# Reading a Nanobody Interface on a DUF3718 Protein, Change by Change

The target is a DUF3718 domain-containing protein from Pseudidiomarina, and the binder is a nanobody, a single antibody domain that reaches its partner mainly through three loops, CDR1 to CDR3.

Target sequence: MLLLAAIGTLLPITPVSAQALSGTDELALVFCTYVRDNDSNRLRSKLRAERLRMRDIYSSVRCNDSSLIQFALRHKSYDIGRYIASSVEPEDIQASGDYEWARQHQLLDNPIGQVLRARLTQ

Starting nanobody: QVQLVESGGGLVQPGGSLRLSCAASGFTLSKYLMGWFRQDPGKEREFVAALFKKGSAAAYADSVKGRFTISRDNAKNTLYLQMNNPKPEDTAVYYCARMSEWLGYNPLRGVSYWGQGTQVTVSS

Predicted complex (target, then binder):
């Protein structure tokens, strides 16, 4: 008989998403959530509704200290990550250090990495 | 030194309008992500609007969309919040902010400098 199964409340604690569910209407939270969930359709719809382009906001958004591309790589969100990597300026990708970050984390062997390689060899 | 000084707060009638100003010094405002936040007593500051570095791209909290407009005047190095059709729930202290980045899970973490705040009261 064990009553201790509830001890597993040691969440990977500050999963950013858990803290982000505080009920705020913050736009960047929405973008980070869609990237985490690989929901490219909702991201595009939200950008259209807000009259924003990914290239307008990319350099200004961080998801738990990661760029949107880095965040997509961490979560294996390859559809949305390809969209983002194809939609932003190469200069902004370079300024965020996304290629080098992905290389150091061994995250270049995937569809996002293929786009990063193509954009930065131009 | 970086300074942000808000002005233009005061009492406004529901359905009226008010324009808040934020004079920036010590940096070029158009080179940074800028924002407006507001705070009720005893609560955390909440996001209202952000103006991105490029052009006039802006983002708004759902509660103010269609009513508030963020803008800047680069010649005056001043950020604005035009508040149209204010409601009693818009009553708060409003803060101008220079953001280092827009953090997706807590935008307050991305604020590098705050102004002193200006009170807006929407009478019922």
């Amino acid at each position: 008989m064990l009553l201790l199964a509830a001890i597993g409340t040691l969440l990977p604690i500050t999963p950013v998403s858990a803290q982000a569910l505080s009920g705020t209407d913050e736009l960047a939270l929405v973008f980070c959530t869609y990237v985490r969930d690989n929901d490219s359709n909702r991201l595009r719809s939200k950008l259209r509704a807000e009259r924003l382009r990914m290239r307008d906001i990319y350099s200004s958004v961080r998801c738990n200290d990661s760029s949107l591309i880095q965040f997509a790589l961490r979560h294996k969100s390859y559809d949305i990550g390809r969209y983002i990597a194809s939609s932003v300026e190469p200069e902004d990708i370079q300024a965020s250090g996304d290629y080098e970050w992905a290389r150091q984390h061994q995250l270049l062997d995937n569809p996002i990495g293929q786009v990063l390689r193509a954009r930065l060899t131009q | 030194q970086v300074q942000l000084v808000e002005s233009g707060g005061g009492l406004v009638q529901p359905g009226g309008s008010l324009r808040l100003s934020c004079a920036a010094s010590g940096f070029t405002l158009s080179k940074y992500l800028m924002g407006w936040f507001r705070q009720d007593p005893g609560k955390e500051r909440e996001f209202v609007a952000a103006l991105f570095k490029k052009g006039s791209a802006a983002a708004y909290a759902d509660s103010v969309k269609g009513r508030f407009t963020i803008s800047r005047d680069n010649a005056k190095n001043t950020l604005y919040l035009q508040m149209n059709n204010p409601k009693p729930e818009d009553t708060a202290v409003y803060y101008c902010a220079r953001m280092s980045e827009w953090l997706g899970y807590n935008p307050l973490r991305g604020v590098s400098y705050w102004g002193q705040g200006t009170q807006v009261t929407v009478s019922s």

Residues are numbered sequentially along each chain, not by an antibody scheme. Everything here is computed: both the structures and the judgments of binding come from a model's view of the interface, and nothing has been measured.

## The site and the starting contacts

The starting nanobody faces two helical stretches of the target and the strand beside them. From CDR2, binder Phe52 sits against target Leu52, Ile57 and Ser60, while Ala57 touches Asp56. In the framework, binder Lys65 forms a salt bridge with target Glu50, though binder Asp62 brings a like charge near that same glutamate.

CDR3 does much of the work. Binder Tyr105 lies among target Leu29, Cys32, Cys63 and Phe71, and Trp102 contacts Leu27, Ala28 and Ser60. The backbones of Trp102 and Gly104 hydrogen-bond to those of target Ser60 and Arg62. Binder Glu101 pairs with Arg62 but also sits near the like-charged Asp65, which binder Arg109 engages in a salt bridge.

Each variant below is made on the current lead, the best design so far.

## Tryptophan 102, lysine 54 and glutamate 101

Can a flexible side chain stand in for a broad aromatic one in CDR3, with tryptophan 102 to methionine?

Result: predicted binding is essentially unchanged, and the starting design remains the current lead. Trp102 touches target Leu27, Ala28 and Ser60; Met102 keeps only Ala28 among the side-chain contacts. Its backbone still bonds to Ser60 and adds Arg62, in a slightly shifted pose. The retained backbone pairing may offset the smaller contact.

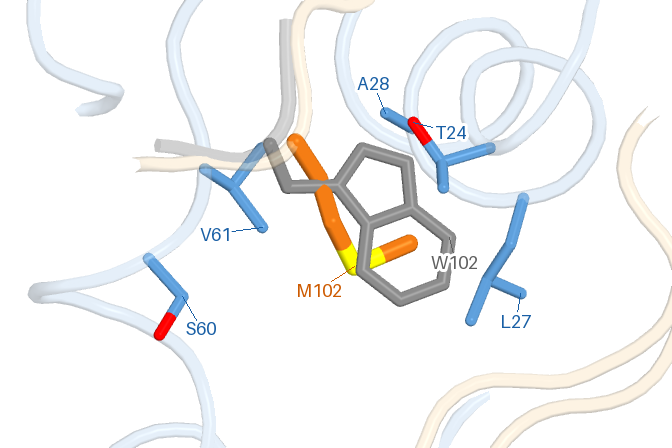
Tryptophan 102 to methionine near target Leu27, Ala28 and Ser60, with the old side chain gray, the new one orange and target residues blue. Only one of the repeated predictions is pictured each time, with dashes for its possible hydrogen bonds; only those that persist from model to model count as bonds in the text.

What does a large aromatic do in CDR2, with lysine 54 to tryptophan?

Result: the variant underperforms in silico, so the lead stays. Lys54 lightly touches target Arg55, Asp56 and Asp92, and the model gives no reliable placement for Trp54. A likely reason is charge: tryptophan cannot offer the positive group that suits the two aspartates.

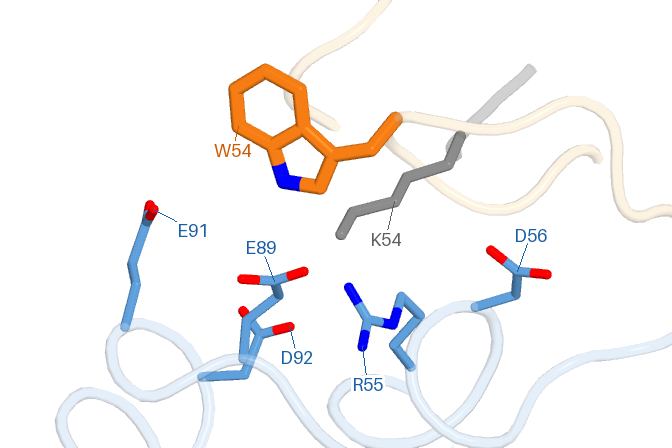
Lysine 54 to tryptophan, with target Arg55, Asp56 and Asp92.

Glutamate 101 has both an attractive and a repulsive neighbor. What if its side chain is removed, with glutamate 101 to glycine?

Result: the calculation sees no real difference, and the lead is retained. The salt bridge with target Arg62 disappears, but so does the like charge near Asp65. Gly101 only grazes Ser60, and binder Phe52 loses target Leu52 as the pose shifts. The lost attraction and the lost repulsion may roughly cancel.

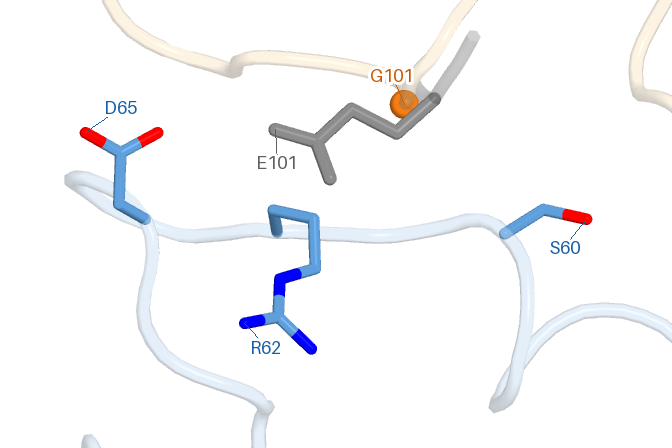
Glutamate 101 to glycine, with target Ser60, Arg62 and Asp65.

## CDR2 and CDR3 changed together

How does the interface take three changes at once: lysine 53 to tyrosine in CDR2, with leucine 103 to glutamate and glycine 104 to lysine in CDR3?

Result: predicted binding is weaker, and the lead is unchanged. In the lead, Lys53 brushes target Ser59 and Ser60, Leu103 brushes Ala28 and Arg62, and Gly104 makes a backbone bond to Arg62. None of the replacements is placed with confidence. Glu103 would bring negative charge toward the side of the site that holds Asp65, a possible contributor, but the three effects cannot be separated.

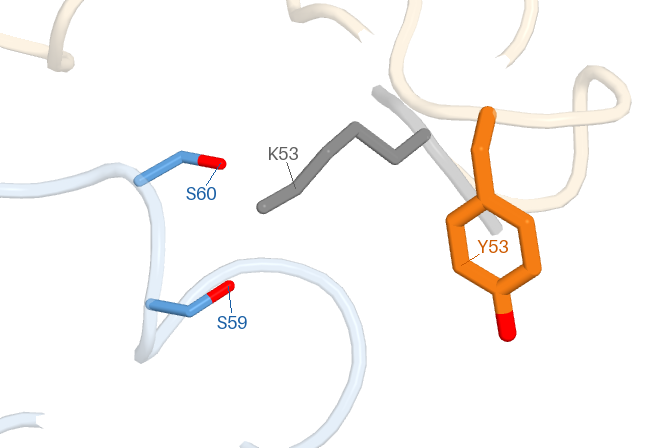
Lysine 53 to tyrosine, laid onto the earlier design's pose beside target Ser59 and Ser60.

What about a different trio: alanine 57 to aspartate and alanine 59 to leucine in CDR2, plus glycine 104 to leucine in CDR3?

Result: this combination is disfavored by the calculation, and the lead carries on. Ala57 rests against target Asp56, Ala59 lightly meets Leu27, and Gly104 supplies its backbone bond to Arg62. The new contacts cannot be read reliably. Asp57 would set a negative charge against Asp56, which is plausibly unhelpful, though the trial does not isolate it.

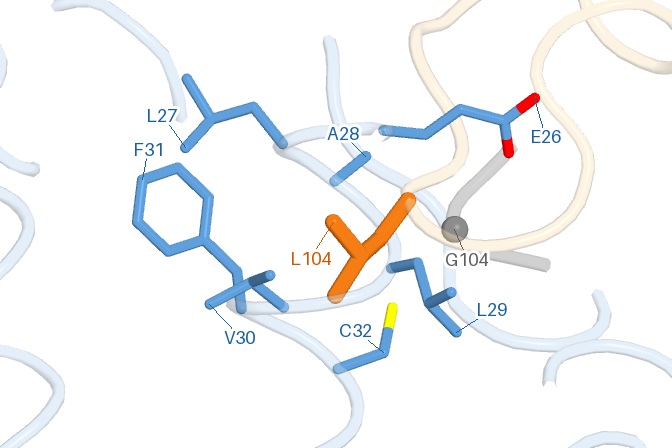
Glycine 104 to leucine, laid onto the earlier design's pose near target Ala28, Leu29 and Cys32.

## Leucine 33 and its neighbors

Do larger aromatics help, with leucine 33 to phenylalanine in CDR1 and phenylalanine 52 to tryptophan in CDR2, while glutamate 101 to aspartate shortens an acid in CDR3?

Result: the variant underperforms in silico, leaving the lead in place. Leu33 lightly touches target Ser60, Phe52 contacts Leu52, Ile57 and Ser60, and Glu101 pairs with Arg62. The model does not settle the new side chains. Extra bulk at 33 and 52 may fit poorly, but no single change can be blamed.

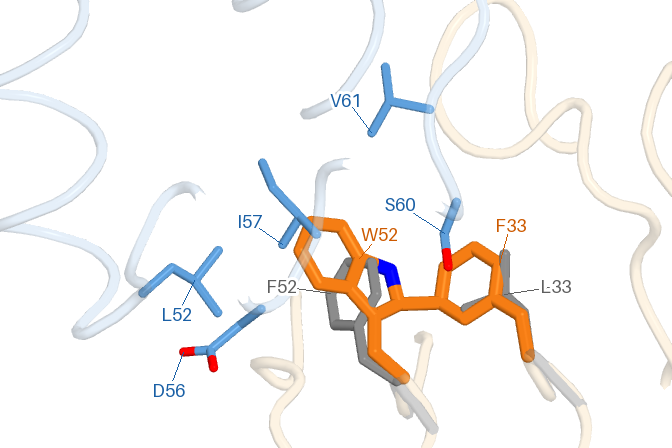
Leucine 33 to phenylalanine and phenylalanine 52 to tryptophan, laid onto the earlier pose with target Leu52, Ile57 and Ser60.

What if leucine 33 alone turns polar, with leucine 33 to glutamine?

Result: there is a predicted loss, and the lead stands. The leucine has only a slight contact with target Ser60, and Gln33 has no dependable placement. Such a small contact does not explain the drop.

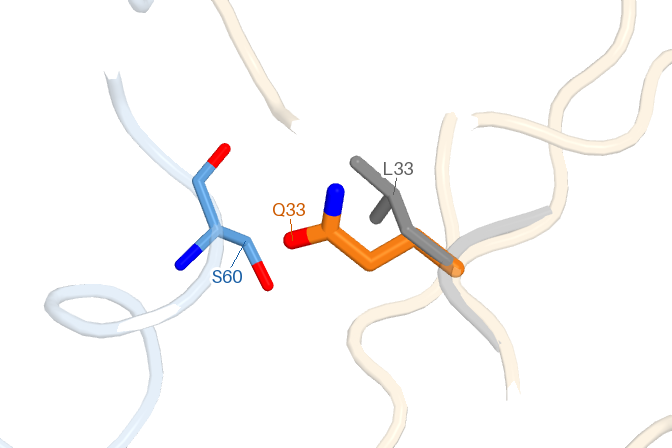
Leucine 33 to glutamine, laid onto the earlier design's pose beside target Ser60.

Can the same leucine be trimmed while CDR3 changes too, with leucine 33 to valine, leucine 103 to proline and glycine 104 to serine?

Result: predicted binding is weaker again, and the lead is kept. The contacts at stake are Leu33 with target Ser60, Leu103 with Ala28 and Arg62, and the Gly104 backbone bond to Arg62. The variant's pose is too uncertain to show which of them fails.

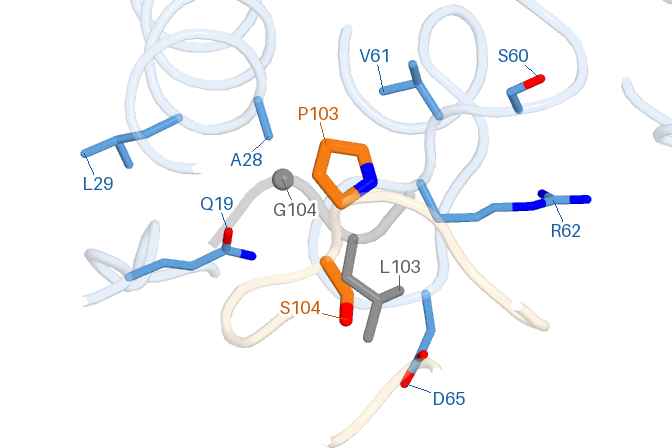
Leucine 103 to proline and glycine 104 to serine, near target Ala28, Ser60 and Arg62.

## Along CDR3

Glycine removed everything at position 101. What does a small polar side chain do there, with glutamate 101 to serine?

Result: the variant outperforms the lead in silico and becomes the current lead. Ser101 gives up the salt bridge but still touches target Arg62, and it no longer holds a negative charge near Asp65. Relief from that repulsion, with some Arg62 contact kept, may be the reason. The gain comes despite a shifted pose in which binder Phe52 loses Leu52.

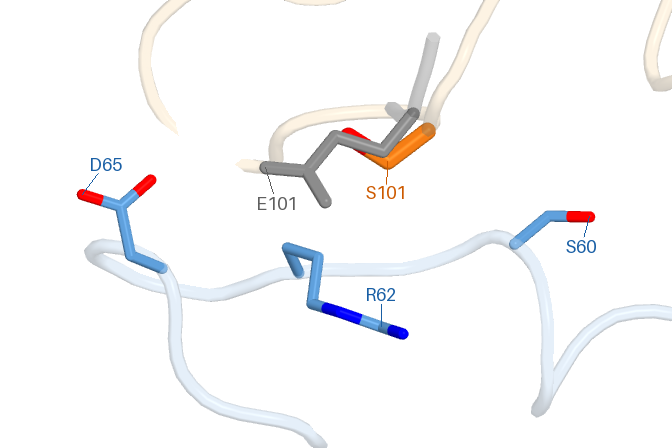
Glutamate 101 to serine, with target Ser60, Arg62 and Asp65.

With Ser101 in place, does tryptophan 102 to methionine behave differently?

Result: predicted binding again holds level, so the lead does not change. Trp102 now contacts target Leu27, Phe31 and Val61, while Met102 touches Ala28. Both keep backbone bonds to Ser60 and Arg62, which may again make up for the lost aromatic surface. Elsewhere, binder Lys65 comes near the like-charged target Lys46.

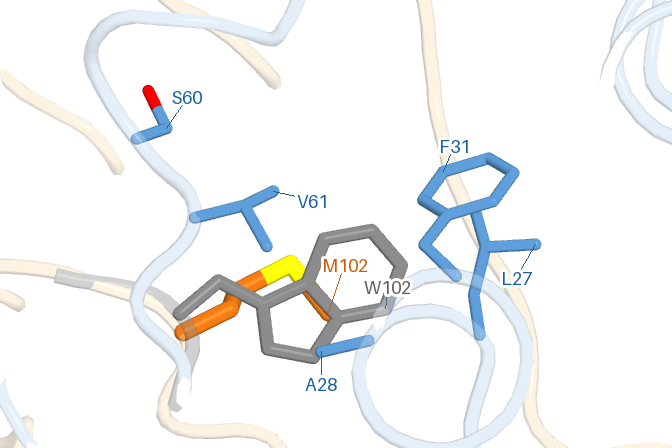
Tryptophan 102 to methionine in the Ser101 background, with target Ala28, Phe31, Ser60 and Val61.

Can rings fill this region, with lysine 54 to histidine in CDR2 and both leucine 103 to tyrosine and glycine 104 to tyrosine in CDR3?

Result: the predicted loss is large, and the lead stays. In the lead, Lys54 forms a salt bridge with target Asp92, Leu103 lies against Arg62, and the Gly104 backbone bonds to Leu29 and Arg62. No trustworthy placement emerges for the replacements. Histidine's weaker positive charge and the bulk of Tyr104 could both hurt, but the trial cannot divide the blame.

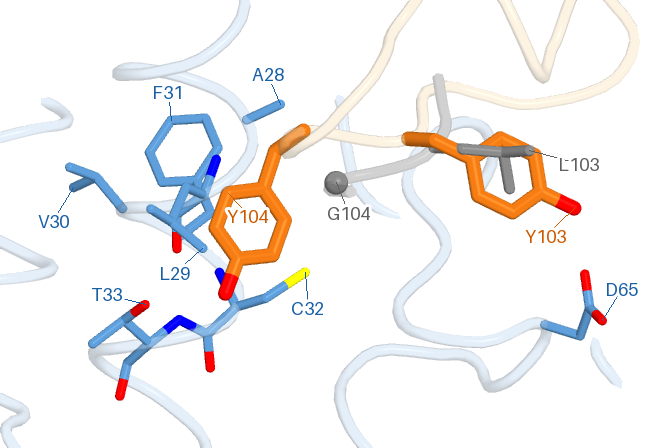
Leucine 103 to tyrosine and glycine 104 to tyrosine, laid onto the earlier pose near target Leu29, Cys32 and Asp65.

Would a positive charge help farther along the loop, with proline 107 to arginine?

Result: the change is disfavored by the calculation, and the lead holds. Pro107 only grazes target Asp25, whereas Arg107 forms a salt bridge with it and also touches Leu21. On contacts alone this looks like an improvement, so they do not explain the result; the pose also shifts.

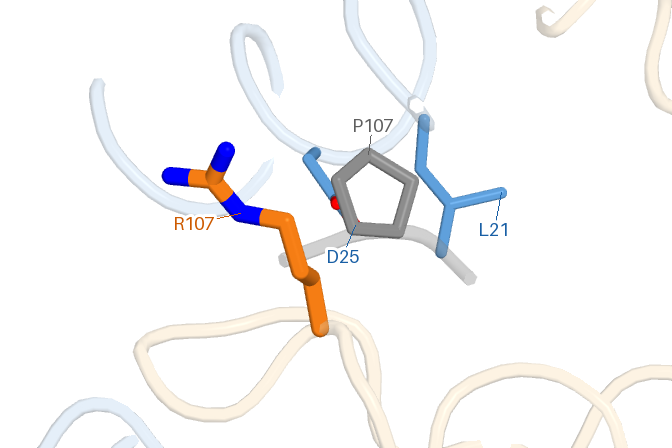
Proline 107 to arginine, with the old binder laid onto the new pose beside target Leu21 and Asp25.

What does a branched side chain do at the backbone-bonding glycine, with glycine 104 to valine?

Result: predicted binding is far weaker, and the lead remains. Gly104 bonds through its backbone to target Leu29 and Arg62; with valine, the model cannot place the residue confidently. Glycine's missing side chain probably lets the chains come close here, and valine adds bulk.

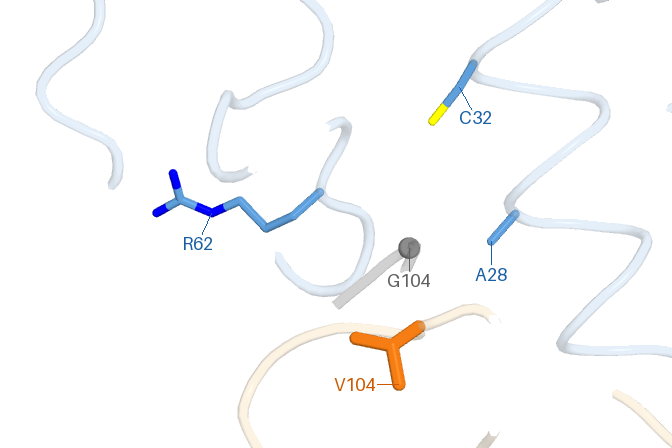
Glycine 104 to valine, with target Ala28, Cys32 and Arg62.

## CDR2 and the CDR3 backbone

At the edge of the CDR2 contact, what follows from lysine 53 to proline?

Result: the variant is favored by the calculation and becomes the current lead, now carrying Ser101 and Pro53. The visible difference is small: Lys53 lightly touches target Ser59, and Pro53 lightly touches Ser60. These contacts do not account for the gain.

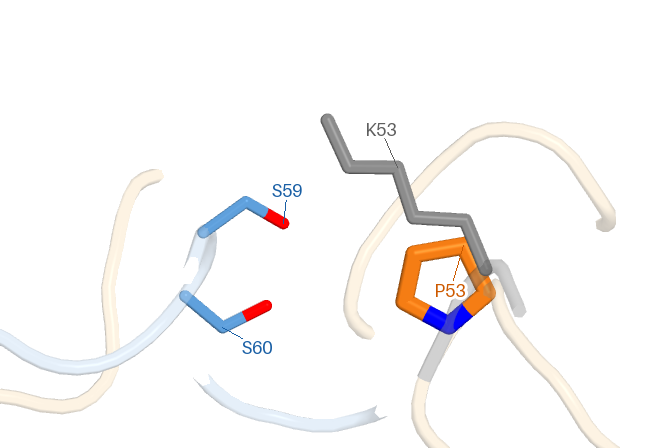
Lysine 53 to proline, with target Ser59 and Ser60.

Is the smallest hydroxyl side chain acceptable where valine was tried, with glycine 104 to serine alone?

Result: it underperforms in silico, and the lead is unchanged. Ser104 gains contact with target Ala28 and Cys32, but the backbone bonds to Leu29 and Arg62 vanish. The pose moves, and binder Tyr105 loses Asn64. Even a small side chain seems to disturb this close backbone pairing.

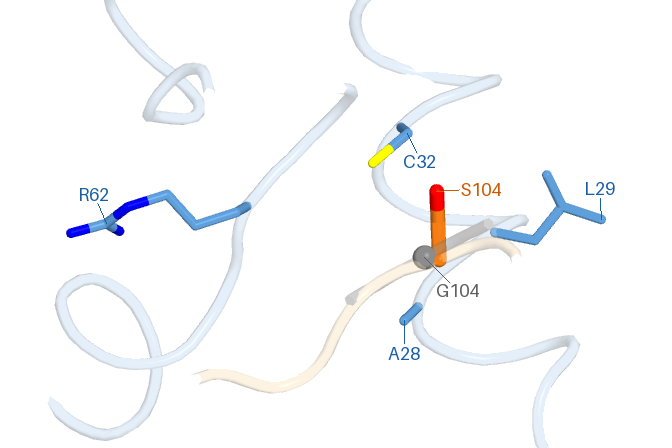
Glycine 104 to serine, with the old binder laid onto the new pose near target Leu29, Cys32 and Arg62.

## Across CDR3

What do three CDR3 changes do together: tryptophan 102 to methionine, leucine 103 to arginine and proline 107 to isoleucine?

Result: the predicted gain is large, and the variant becomes the current lead. Met102 touches target Ala28 and keeps its backbone bonds to Ser60 and Arg62. Leu103 had rested against Arg62; the Arg103 side chain instead hydrogen-bonds to the backbone of Asn64 and forms a salt bridge with Asp65. Residue 107 moves from Asp25 to Glu26. Arg103's opposite charge to Asp65 is a plausible source of the gain, but neither it nor Ile107 is tested alone.

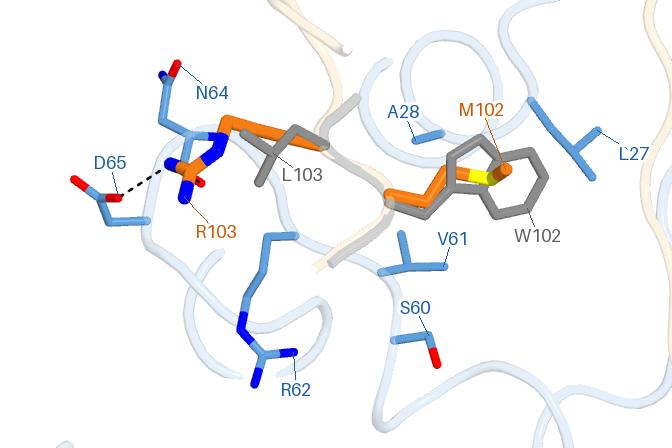
Tryptophan 102 to methionine and leucine 103 to arginine, with target Ala28, Ser60, Asn64 and Asp65.

How much does the aromatic at 105 matter, with tyrosine 105 to aspartate?

Result: predicted binding stays about level, and the lead is retained. Tyr105 contacts target Leu29, Cys32, Cys63, Asn64 and Phe71; Asp105 merely grazes Asn64, and binder Arg103 loses its hydrogen bond to the Asn64 backbone. So much lost contact would suggest a penalty, and the contacts do not explain its absence.

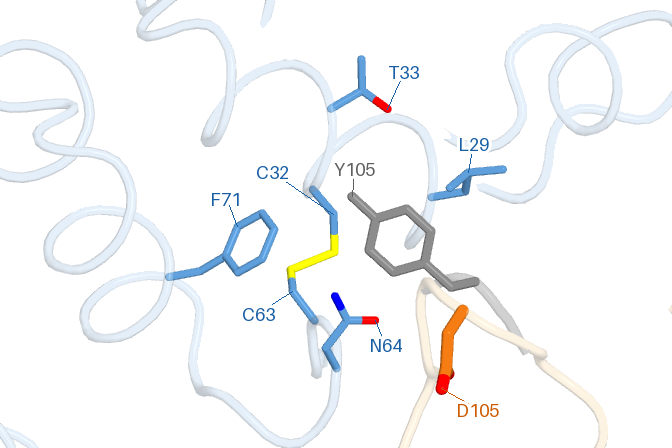
Tyrosine 105 to aspartate, with target Leu29, Cys32, Asn64 and Phe71.

## The overall best design

The best design overall carries Pro53, Ser101, Met102, Arg103 and Ile107. It is predicted to bind far better than the start, and its interface is modelled with confidence.

Final design: QVQLVESGGGLVQPGGSLRLSCAASGFTLSKYLMGWFRQDPGKEREFVAALFPKGSAAAYADSVKGRFTISRDNAKNTLYLQMNNPKPEDTAVYYCARMSSMRGYNILRGVSYWGQGTQVTVSS

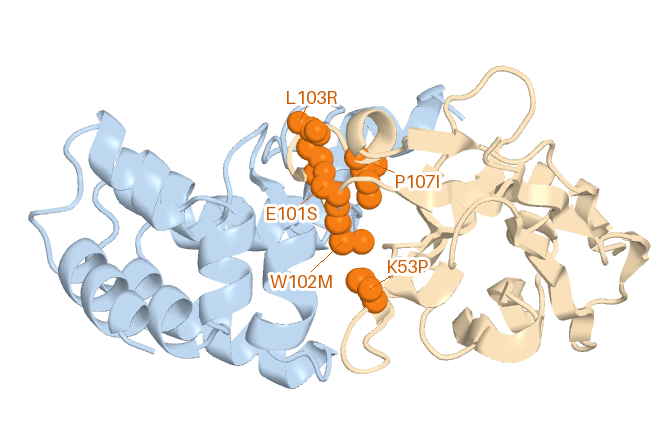
The whole final complex, target pale blue and binder pale orange, with the side chains that differ from the start as orange spheres.

## What this target wants from a binder

The predictions speak most clearly at binder position 104. They favor glycine, whose backbone pairs with target Arg62; serine and valine each lose ground alone, and every combination that replaces the glycine also falls.

Around it, charge offers a useful guide. Near target Asp65, the calculation favors a small polar serine at 101 over glutamate, while arginine at 103 belongs to the strongest combination without being proven alone. In CDR2, a lysine at 54 suits target Asp56 and Asp92, and tryptophan there is disfavored. Yet a salt bridge is no guarantee, as arginine at 107 shows. Isoleucine at that position appears only within the successful trio.

Position 102 tolerates either tryptophan or methionine, provided its backbone keeps pairing with Ser60. Leucine at 33 is preferred to glutamine, and proline at 53 to lysine, though the contacts explain neither preference. Phe52 sits well against target Ile57 and Ser60, but its only replacement came in a mixed variant. Lys65 pairs with target Glu50 and is untested. Tyr105 makes many contacts, yet the predictions do not show that it is essential.

For a next design, the predictions favor keeping Gly104 bare, placing positive charge toward Asp65 and Asp92, and avoiding acids near Asp65.